Substitutions in a nanobody against an Oligoflexales HPt domain protein

A phenylalanine on a target helix, with leucines and acidic residues around it, marked the site on this histidine-containing phosphotransfer (HPt) domain-containing protein from Oligoflexales. All structures described here, and every gain, loss or tie in binding, were computed rather than measured.

Target sequence: MSVAVRKEQFEDHPILDAAKLQSIKDLADGDDEFFSELTDLFFERAPLLLGEMQSSLSEADAGKFERSSHALKGTSGNLGAMKMMKICEELETMGRNNSLDGAQDLLDELQQIYPLTEKELKDHWL

Starting nanobody: QVKLEESGGGLVQAGGSLRLSCAASERIPGIQVTAWFRQAPGAEREFVAVIFSKSGRTYYADSVKGRFTISRDNAKVTVYLQMNNLKREDTAVYFCAVDPNRDSSSGDLFADYWGQGTQVTVSS

Predicted complex (target, then binder):
């Protein structure tokens, strides 16, 4: 499967789901510091999980890869980072099935999407 | 298996106070956020208060600001909700929930680790 075909697979998912983000922002009655604290947790977690996914993939440790993909899927979904969440969902499934063929290409795409997600949060929501 | 346990609920007259506790049956590594929610009969679950483990910062729903205080003990194993000047509208089952840094399985920020709840009933 080419890189172009994989990119098309996830093009229907936005980098951020605006409706979900607004609902999260409203959770503590619109407190901007609450929202920024939640996004700060994501900015701390995501790079660590991406590193853990890369190391587990390099070690061919499908169990660890599944668990770290699952964690980043959850953290991304919590903030409406839908493109990241959907890529992580696919990576989680690969780890669960112990079938890591093509996982490096998806992980590379995920690592390119993360800084775009961070920028969108910082530019339009913080 | 890790279990969260709420305690401290009960029957109290309007204007009274209660202190709820939330404890884990064993240490949950990497807890970053602890929150209290409540659910009245026939209503949806409602956010009450949250404390961030690293910063110690707290945030509250408008309906409880100035009356409720969330805090943690020095050992960081128990989270409290001090509820003062209680009103009939505070009658609900109160749940604590945590967001550990590795085991979230849904799109709900606090979905995966929470207890069975403790009943708070405020009489007239």
């Amino acid at each position: 499967m080419s890189v172009a075909v994989r990119k098309e697979q996830f093009e229907d998912h936005p980098i951020l789901d605006a409706a979900k983000l607004q609902s999260i922002k409203d959770l503590a009655d619109g407190d901007d510091e609450f929202f920024s604290e939640l996004t700060d947790l994501f900015f701390e977690r995501a790079p660590l999980l991406l590193g853990e996914m890369q190391s587990s993939l390099s070690e061919a440790d499908a169990g660890k890869f599944e668990r770290s993909s699952h964690a980043l899927k959850g953290t991304s979904g919590n903030l409406g980072a839908m493109k990241m969440m959907k890529i992580c969902e696919e990576l989680e499934t690969m780890g669960r099935n112990n079938s890591l063929d093509g996982a490096q290409d998806l992980l590379d795409e995920l690592q390119q999407i993360y800084p775009l997600t961070e920028k969108e949060l910082k530019d339009h929501w913080l | 298996q890790v279990k969260l346990e709420e305690s401290g609920g009960g029957l109290v007259q309007a204007g009274g106070s209660l202190r709820l506790s939330c404890a884990a049956s064993e240490r949950i590594p990497g807890i970053q956020v602890t929150a209290w929610f409540r659910q009245a009969p026939g209503a949806e679950r409602e956010f009450v208060a949250v404390i961030f483990s690293k910063s110690g910062r707290t945030y509250y729903a408008d309906s409880v600001k100035g009356r409720f205080t969330i805090s943690r003990d020095n050992a960081k194993v128990t989270v409290y909700l001090q509820m003062n000047n209680l009103k009939r509208e505070d009658t609900a089952v109160y749940f604590c929930a945590v967001d550990p840094n590795r085991d979230s399985s849904s799109g709900d920020l606090f979905a995966d680790y929470w207890g069975q709840g403790t009943q708070v009933t405020v009489s007239s």

Numbering runs sequentially along each chain, not by an antibody scheme. In the starting model, binder CDR2 residues V50, F52 and Y59 gathered around that phenylalanine, target F34, while binder S55 and R57 engaged target E37. CDR3 reached target K20, L38, R45, H70 and N78. Each mutant was compared with the parent sequence, meaning the best design up to that point.

Mutant 1. With Q32W in CDR1, predicted binding stayed about where it was. The glutamine had rested against target L41 and R45. The tryptophan kept L41 and exchanged R45 for N78, while binder N101 gained a hydrogen bond to target T75. The larger ring apparently traded contacts without net benefit, and Q32 was kept.

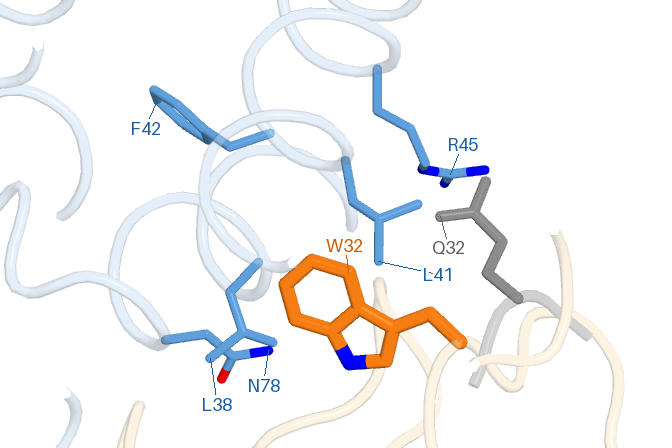
Q32W near target L38, L41, F42, R45 and N78, with the old side chain gray, the new one orange and target residues blue. The close-ups each come from a single predicted structure, whose polar contacts are dashed; the discussion ignores those that don't recur across predictions.

Mutant 2. The S55K variant was a worse predicted binder than the parent sequence. This CDR2 serine had hydrogen-bonded to target E37, and the mutant could not be placed reliably. Although lysine complements glutamate in charge, a short hydroxyl probably suited the spacing better. S55 stayed.

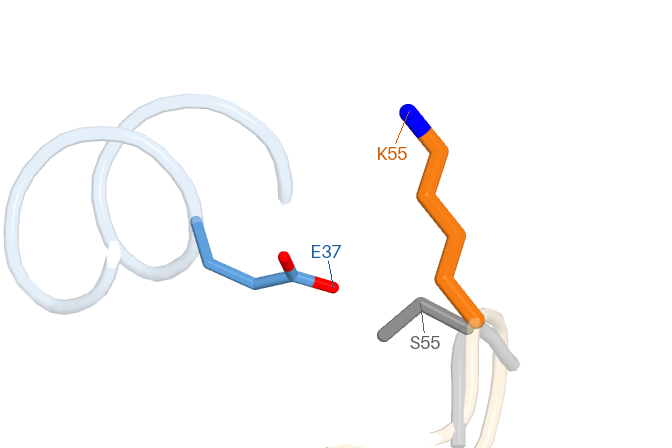
S55K beside target E37, with the mutant laid onto the earlier pose.

Mutant 3. D103G in CDR3 improved modelled binding. The aspartate had only grazed target H70, and the glycine lay just as lightly against A71 and T75. Elsewhere, binder F110 gained packing against target F34. Removing the side chain may have let the loop settle against that hydrophobic surface. D103G entered the parent sequence.

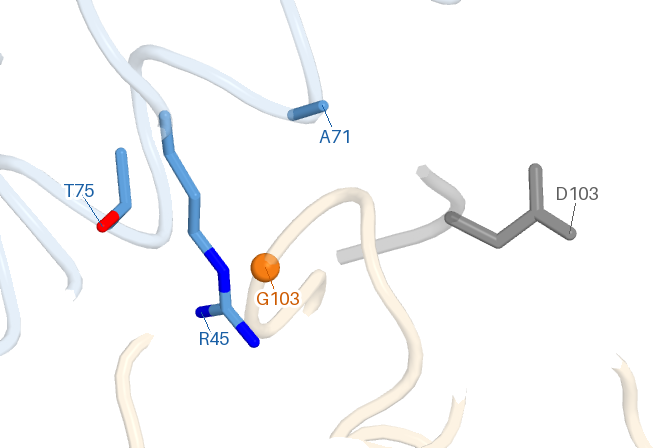
D103G near target R45, A71 and T75, with the old binder laid onto the new pose.

Mutant 4. Q32Y with S104E amounted to a predicted impairment. The tyrosine gave up the glutamine's packing on target L41 and R45 and found no lasting partner. In CDR3, the serine had skimmed target G74, T75 and N78, whereas the glutamate skimmed H70 and K73. Either substitution could have caused the decline, and neither was kept.

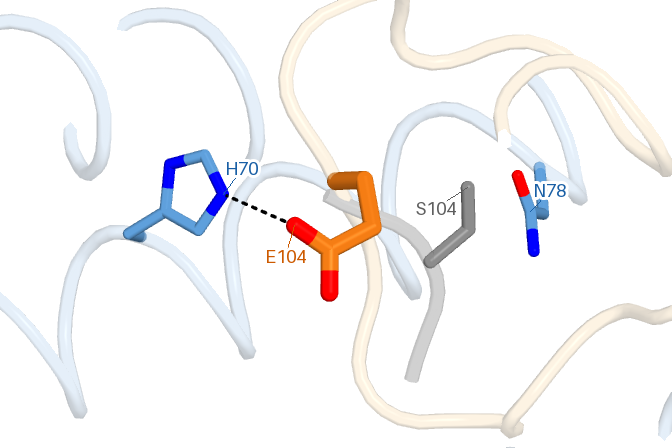
S104E with target H70 and N78.

Mutant 5. When it came to K54H in CDR2, computed binding got worse. A salt bridge to target E44 gave way to a glancing contact with L41, as might be expected of a shorter, mostly neutral side chain. Binder K65 also lost its salt bridge to target D29, and binder F110 left target F34 and L38. A new backbone hydrogen bond between binder D62 and target D29 and a salt bridge between binder D108 and target K20 evidently did not compensate. K54 was retained.

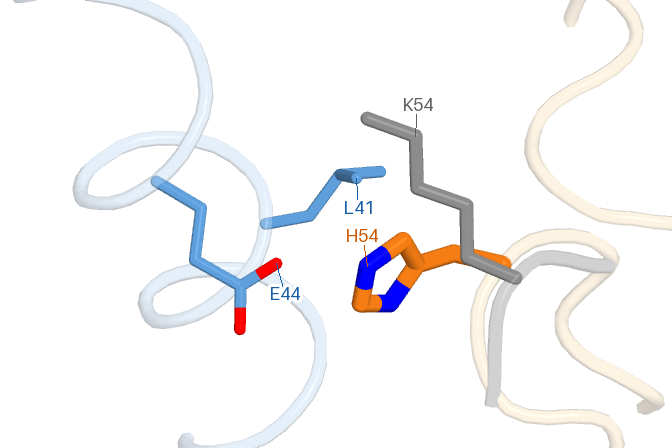
K54H near target L41 and E44, with the old binder laid onto the new pose.

Mutant 6. The variant carrying Y59K and S105Q was predicted to bind far worse than the parent sequence. Y59 had spread across target D31, E33, F34 and E37 and hydrogen-bonded to E37, while S105 in CDR3 had hardly reached target H70. No dependable complex emerged, and the pair was dropped. Loss of the tyrosine seemed the likelier cause, though it was not tested alone.

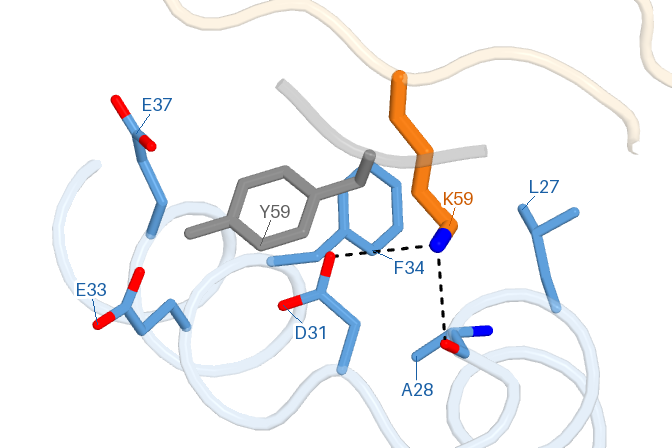
Y59K among target L27, A28, D31, E33, F34 and E37.

Mutant 7. L109Q in CDR3 greatly weakened predicted binding. The leucine had sat against target L38 and N78, and the mutant's placement was uncertain. A polar amide was probably a poor replacement for hydrocarbon next to the target's leucine. L109 remained.

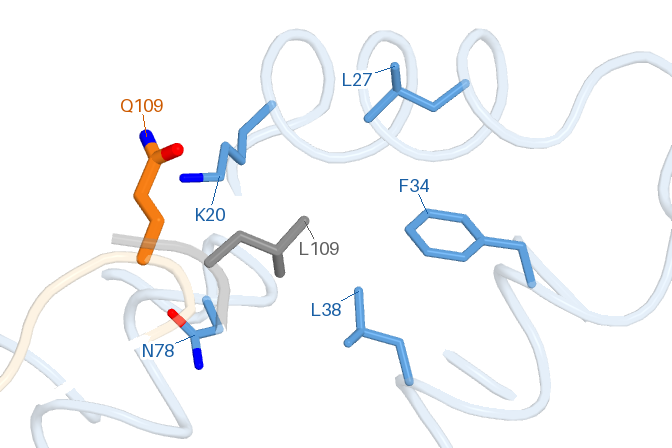
L109Q with target K20, L27, F34, L38 and N78.

Mutant 8. N101G in CDR3 came out as a computed improvement. Asparagine and glycine both made only marginal contact with target R45, so the contacts did not explain the gain. N101G joined D103G in the parent sequence.

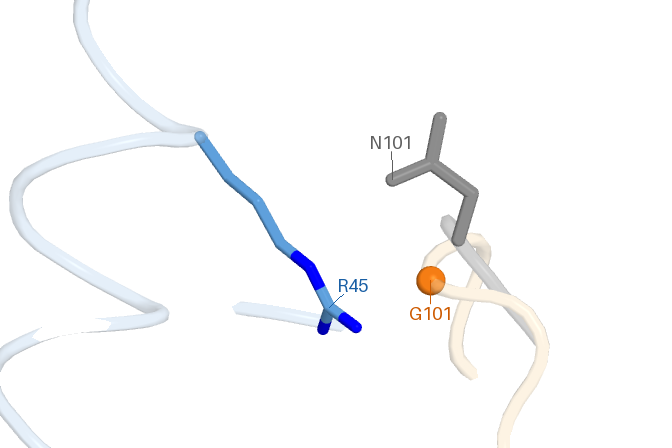
N101G beside target R45, with the old binder laid onto the new pose.

Mutant 9. With G101N and L109V together, modelled binding got worse. Position 101 still only brushed target R45. The leucine had packed against target I24 and L38 in this parent, but the shorter valine merely grazed N78, and binder Y59 lost its packing on target E37. Because G101N undid the previous gain, the decline could not be assigned to valine. Neither substitution was carried forward.

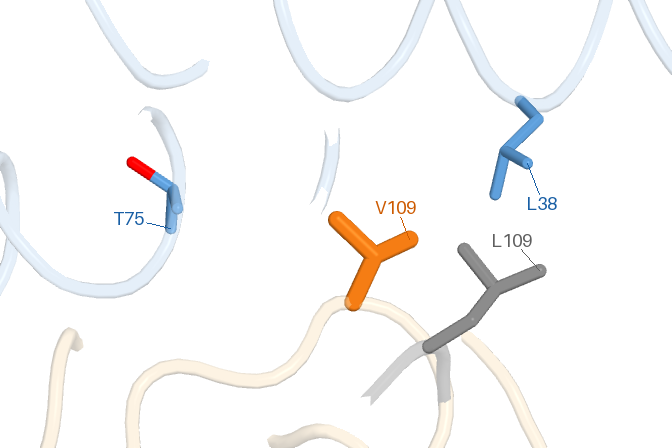
L109V near target L38 and T75, with the old binder laid onto the new pose.

Mutant 10. The variant combining F52L and G107S was a far worse predicted binder than the parent sequence. F52 had nestled among target F34, E37, L38 and L41, and G107 in CDR3 had made a backbone hydrogen bond to target K20. The mutant had no trustworthy pose and was set aside. This pair alone could not show which substitution mattered.

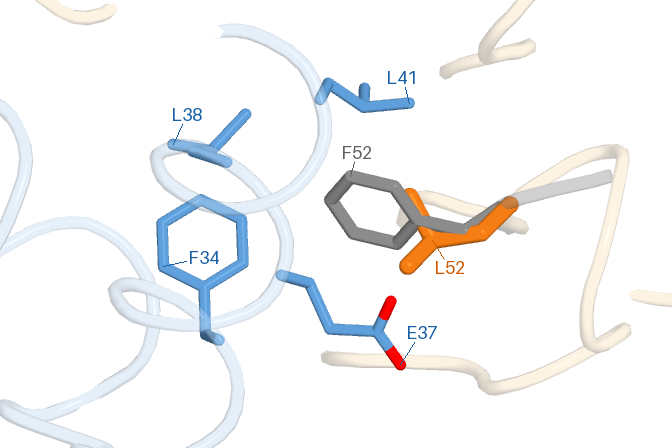
F52L near target F34, E37, L38 and L41, with the mutant laid onto the earlier pose.

Mutant 11. F52L alone severely weakened computed binding. Again no reliable pose was found, so G107S was not needed for a large loss. Leucine is also hydrophobic, which suggested that spanning target F34, E37, L38 and L41 depended on the broad, flat ring. F52 stayed.

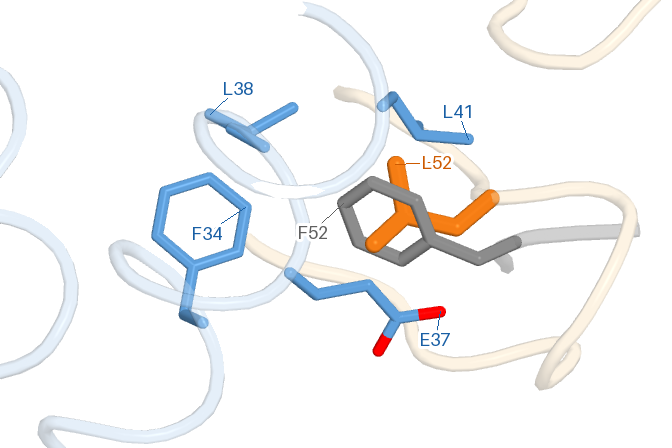
F52L with target F34, E37, L38 and L41.

Mutant 12. F110G in CDR3 was a large predicted impairment. The ring had lain against target F34 and L38, whereas glycine scarcely reached N78. The pose shifted, binder Q32 lost a hydrogen bond to target R45, and binder Y59 stopped packing on target E37. The phenylalanine probably helped seat the whole nanobody, and it was kept.

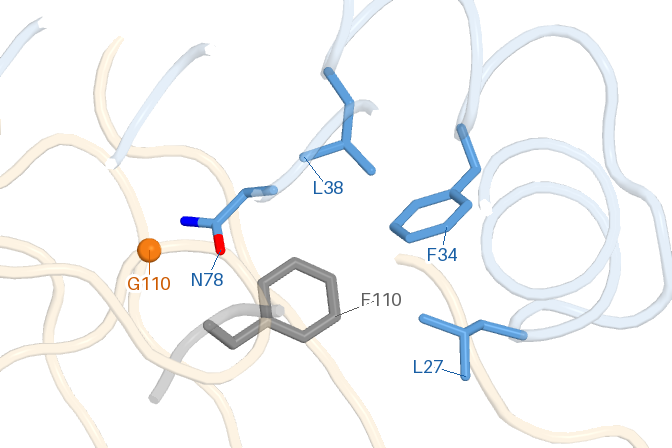
F110G with target L27, F34, L38 and N78.

Mutant 13. As for G101M with G103V, predicted binding got much worse. Position 101 moved from a faint contact with target R45 to faint ones with L38 and N78. The valine pressed on target N78, where glycine had only skimmed G74, T75 and N78. Binder D62 gained a backbone hydrogen bond to target D29, but binder F110 lost target F34 and L38, and binder Y59 lost its packing on E37. One or both new side chains may have displaced the loop, and both were rejected.

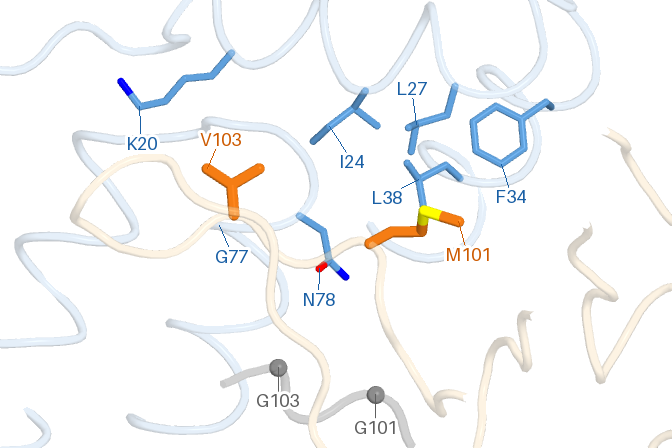
G101M and G103V near target F34, L38, G77 and N78, with the old binder laid onto the new pose.

Mutant 14. The variant with R57Y and S105W was modelled as a far worse binder than the parent sequence. R57 had formed a salt bridge with target E37, while S105 had no steady partner. The mutant could not be positioned with confidence and was discarded. Lost charge pairing and added bulk in CDR3 were both plausible causes.

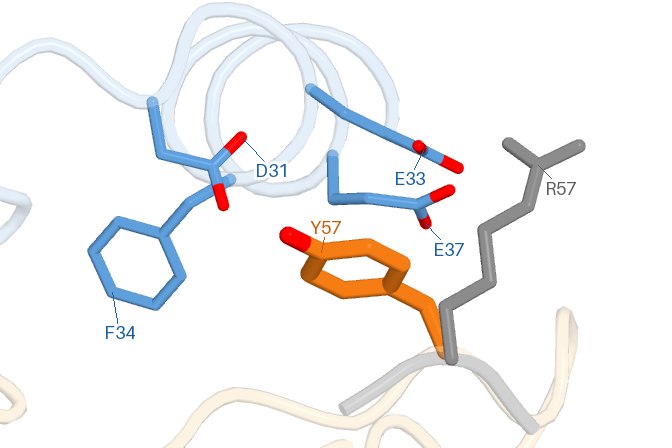
R57Y with target D31, E33, F34 and E37.

Mutant 15. G101Y with R102D improved predicted binding. The tyrosine packed against and hydrogen-bonded to target R45, which glycine had barely reached. The aspartate settled on target A71, replacing the arginine's loose contacts with R67, S68, H70, A71 and T75. Binder D99 exchanged its salt bridge to target R45 for a hydrogen bond to N78. Binder D108 gained a salt bridge to target K20, and binder D62 a backbone hydrogen bond to target D29. Meanwhile, binder Q32 lost its hydrogen bond to target R45, and binder Y59 its packing on target E37. The tyrosine's hold on R45 may have helped, as may removing a positive charge near target R67, but neither was isolated. Both substitutions were kept.

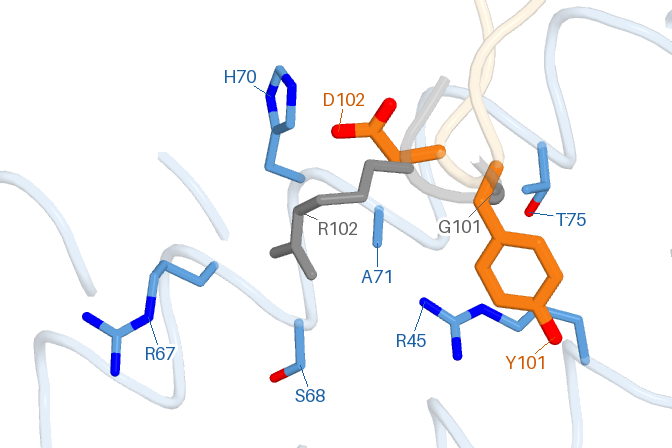
G101Y and R102D with target R45, R67, S68, H70, A71 and T75.

Mutant 15 was the best design overall, differing from the start by N101Y, R102D and D103G. It was predicted to bind far better than the starting nanobody, with moderate confidence in the modelled interface.

Final sequence: QVKLEESGGGLVQAGGSLRLSCAASERIPGIQVTAWFRQAPGAEREFVAVIFSKSGRTYYADSVKGRFTISRDNAKVTVYLQMNNLKREDTAVYFCAVDPYDGSSSGDLFADYWGQGTQVTVSS

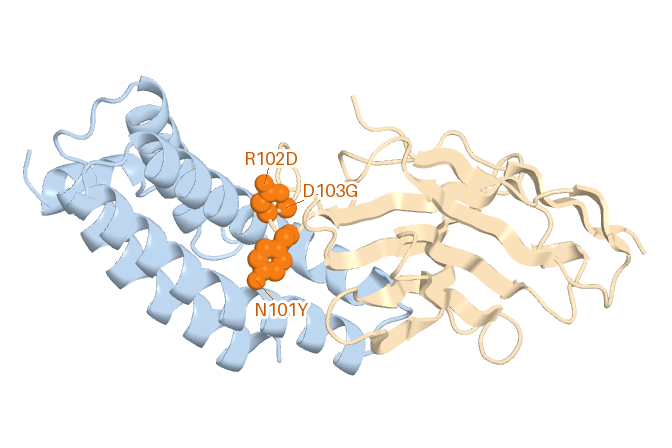
The final complex, with the target pale blue, the binder pale orange and side chains that differ from the start as orange spheres.

The predictions favored aromatic and hydrophobic cover for target F34, L38 and L41: phenylalanine at binder 52 and 110, leucine at 109 and probably tyrosine at 59. Along the acidic edge, they favored serine at 55 and probably arginine at 57 facing target E37, and lysine at 54 near target E44. Binder K54 and F110 were not among the final model's main contacts, although replacing either had been costly. Binder F37, F47 and V50 added hydrophobic packing but were never varied.

In CDR3, the preferred combination was tyrosine at 101 against target R45, aspartate at 102 against target A71 and glycine at 103, with binder G107 and D108 holding target K20. The predictions argued most clearly against removing the rings at 52 or 110 or putting a polar amide at 109, and also against lysine at 55, histidine at 54, and methionine at 101 paired with valine at 103.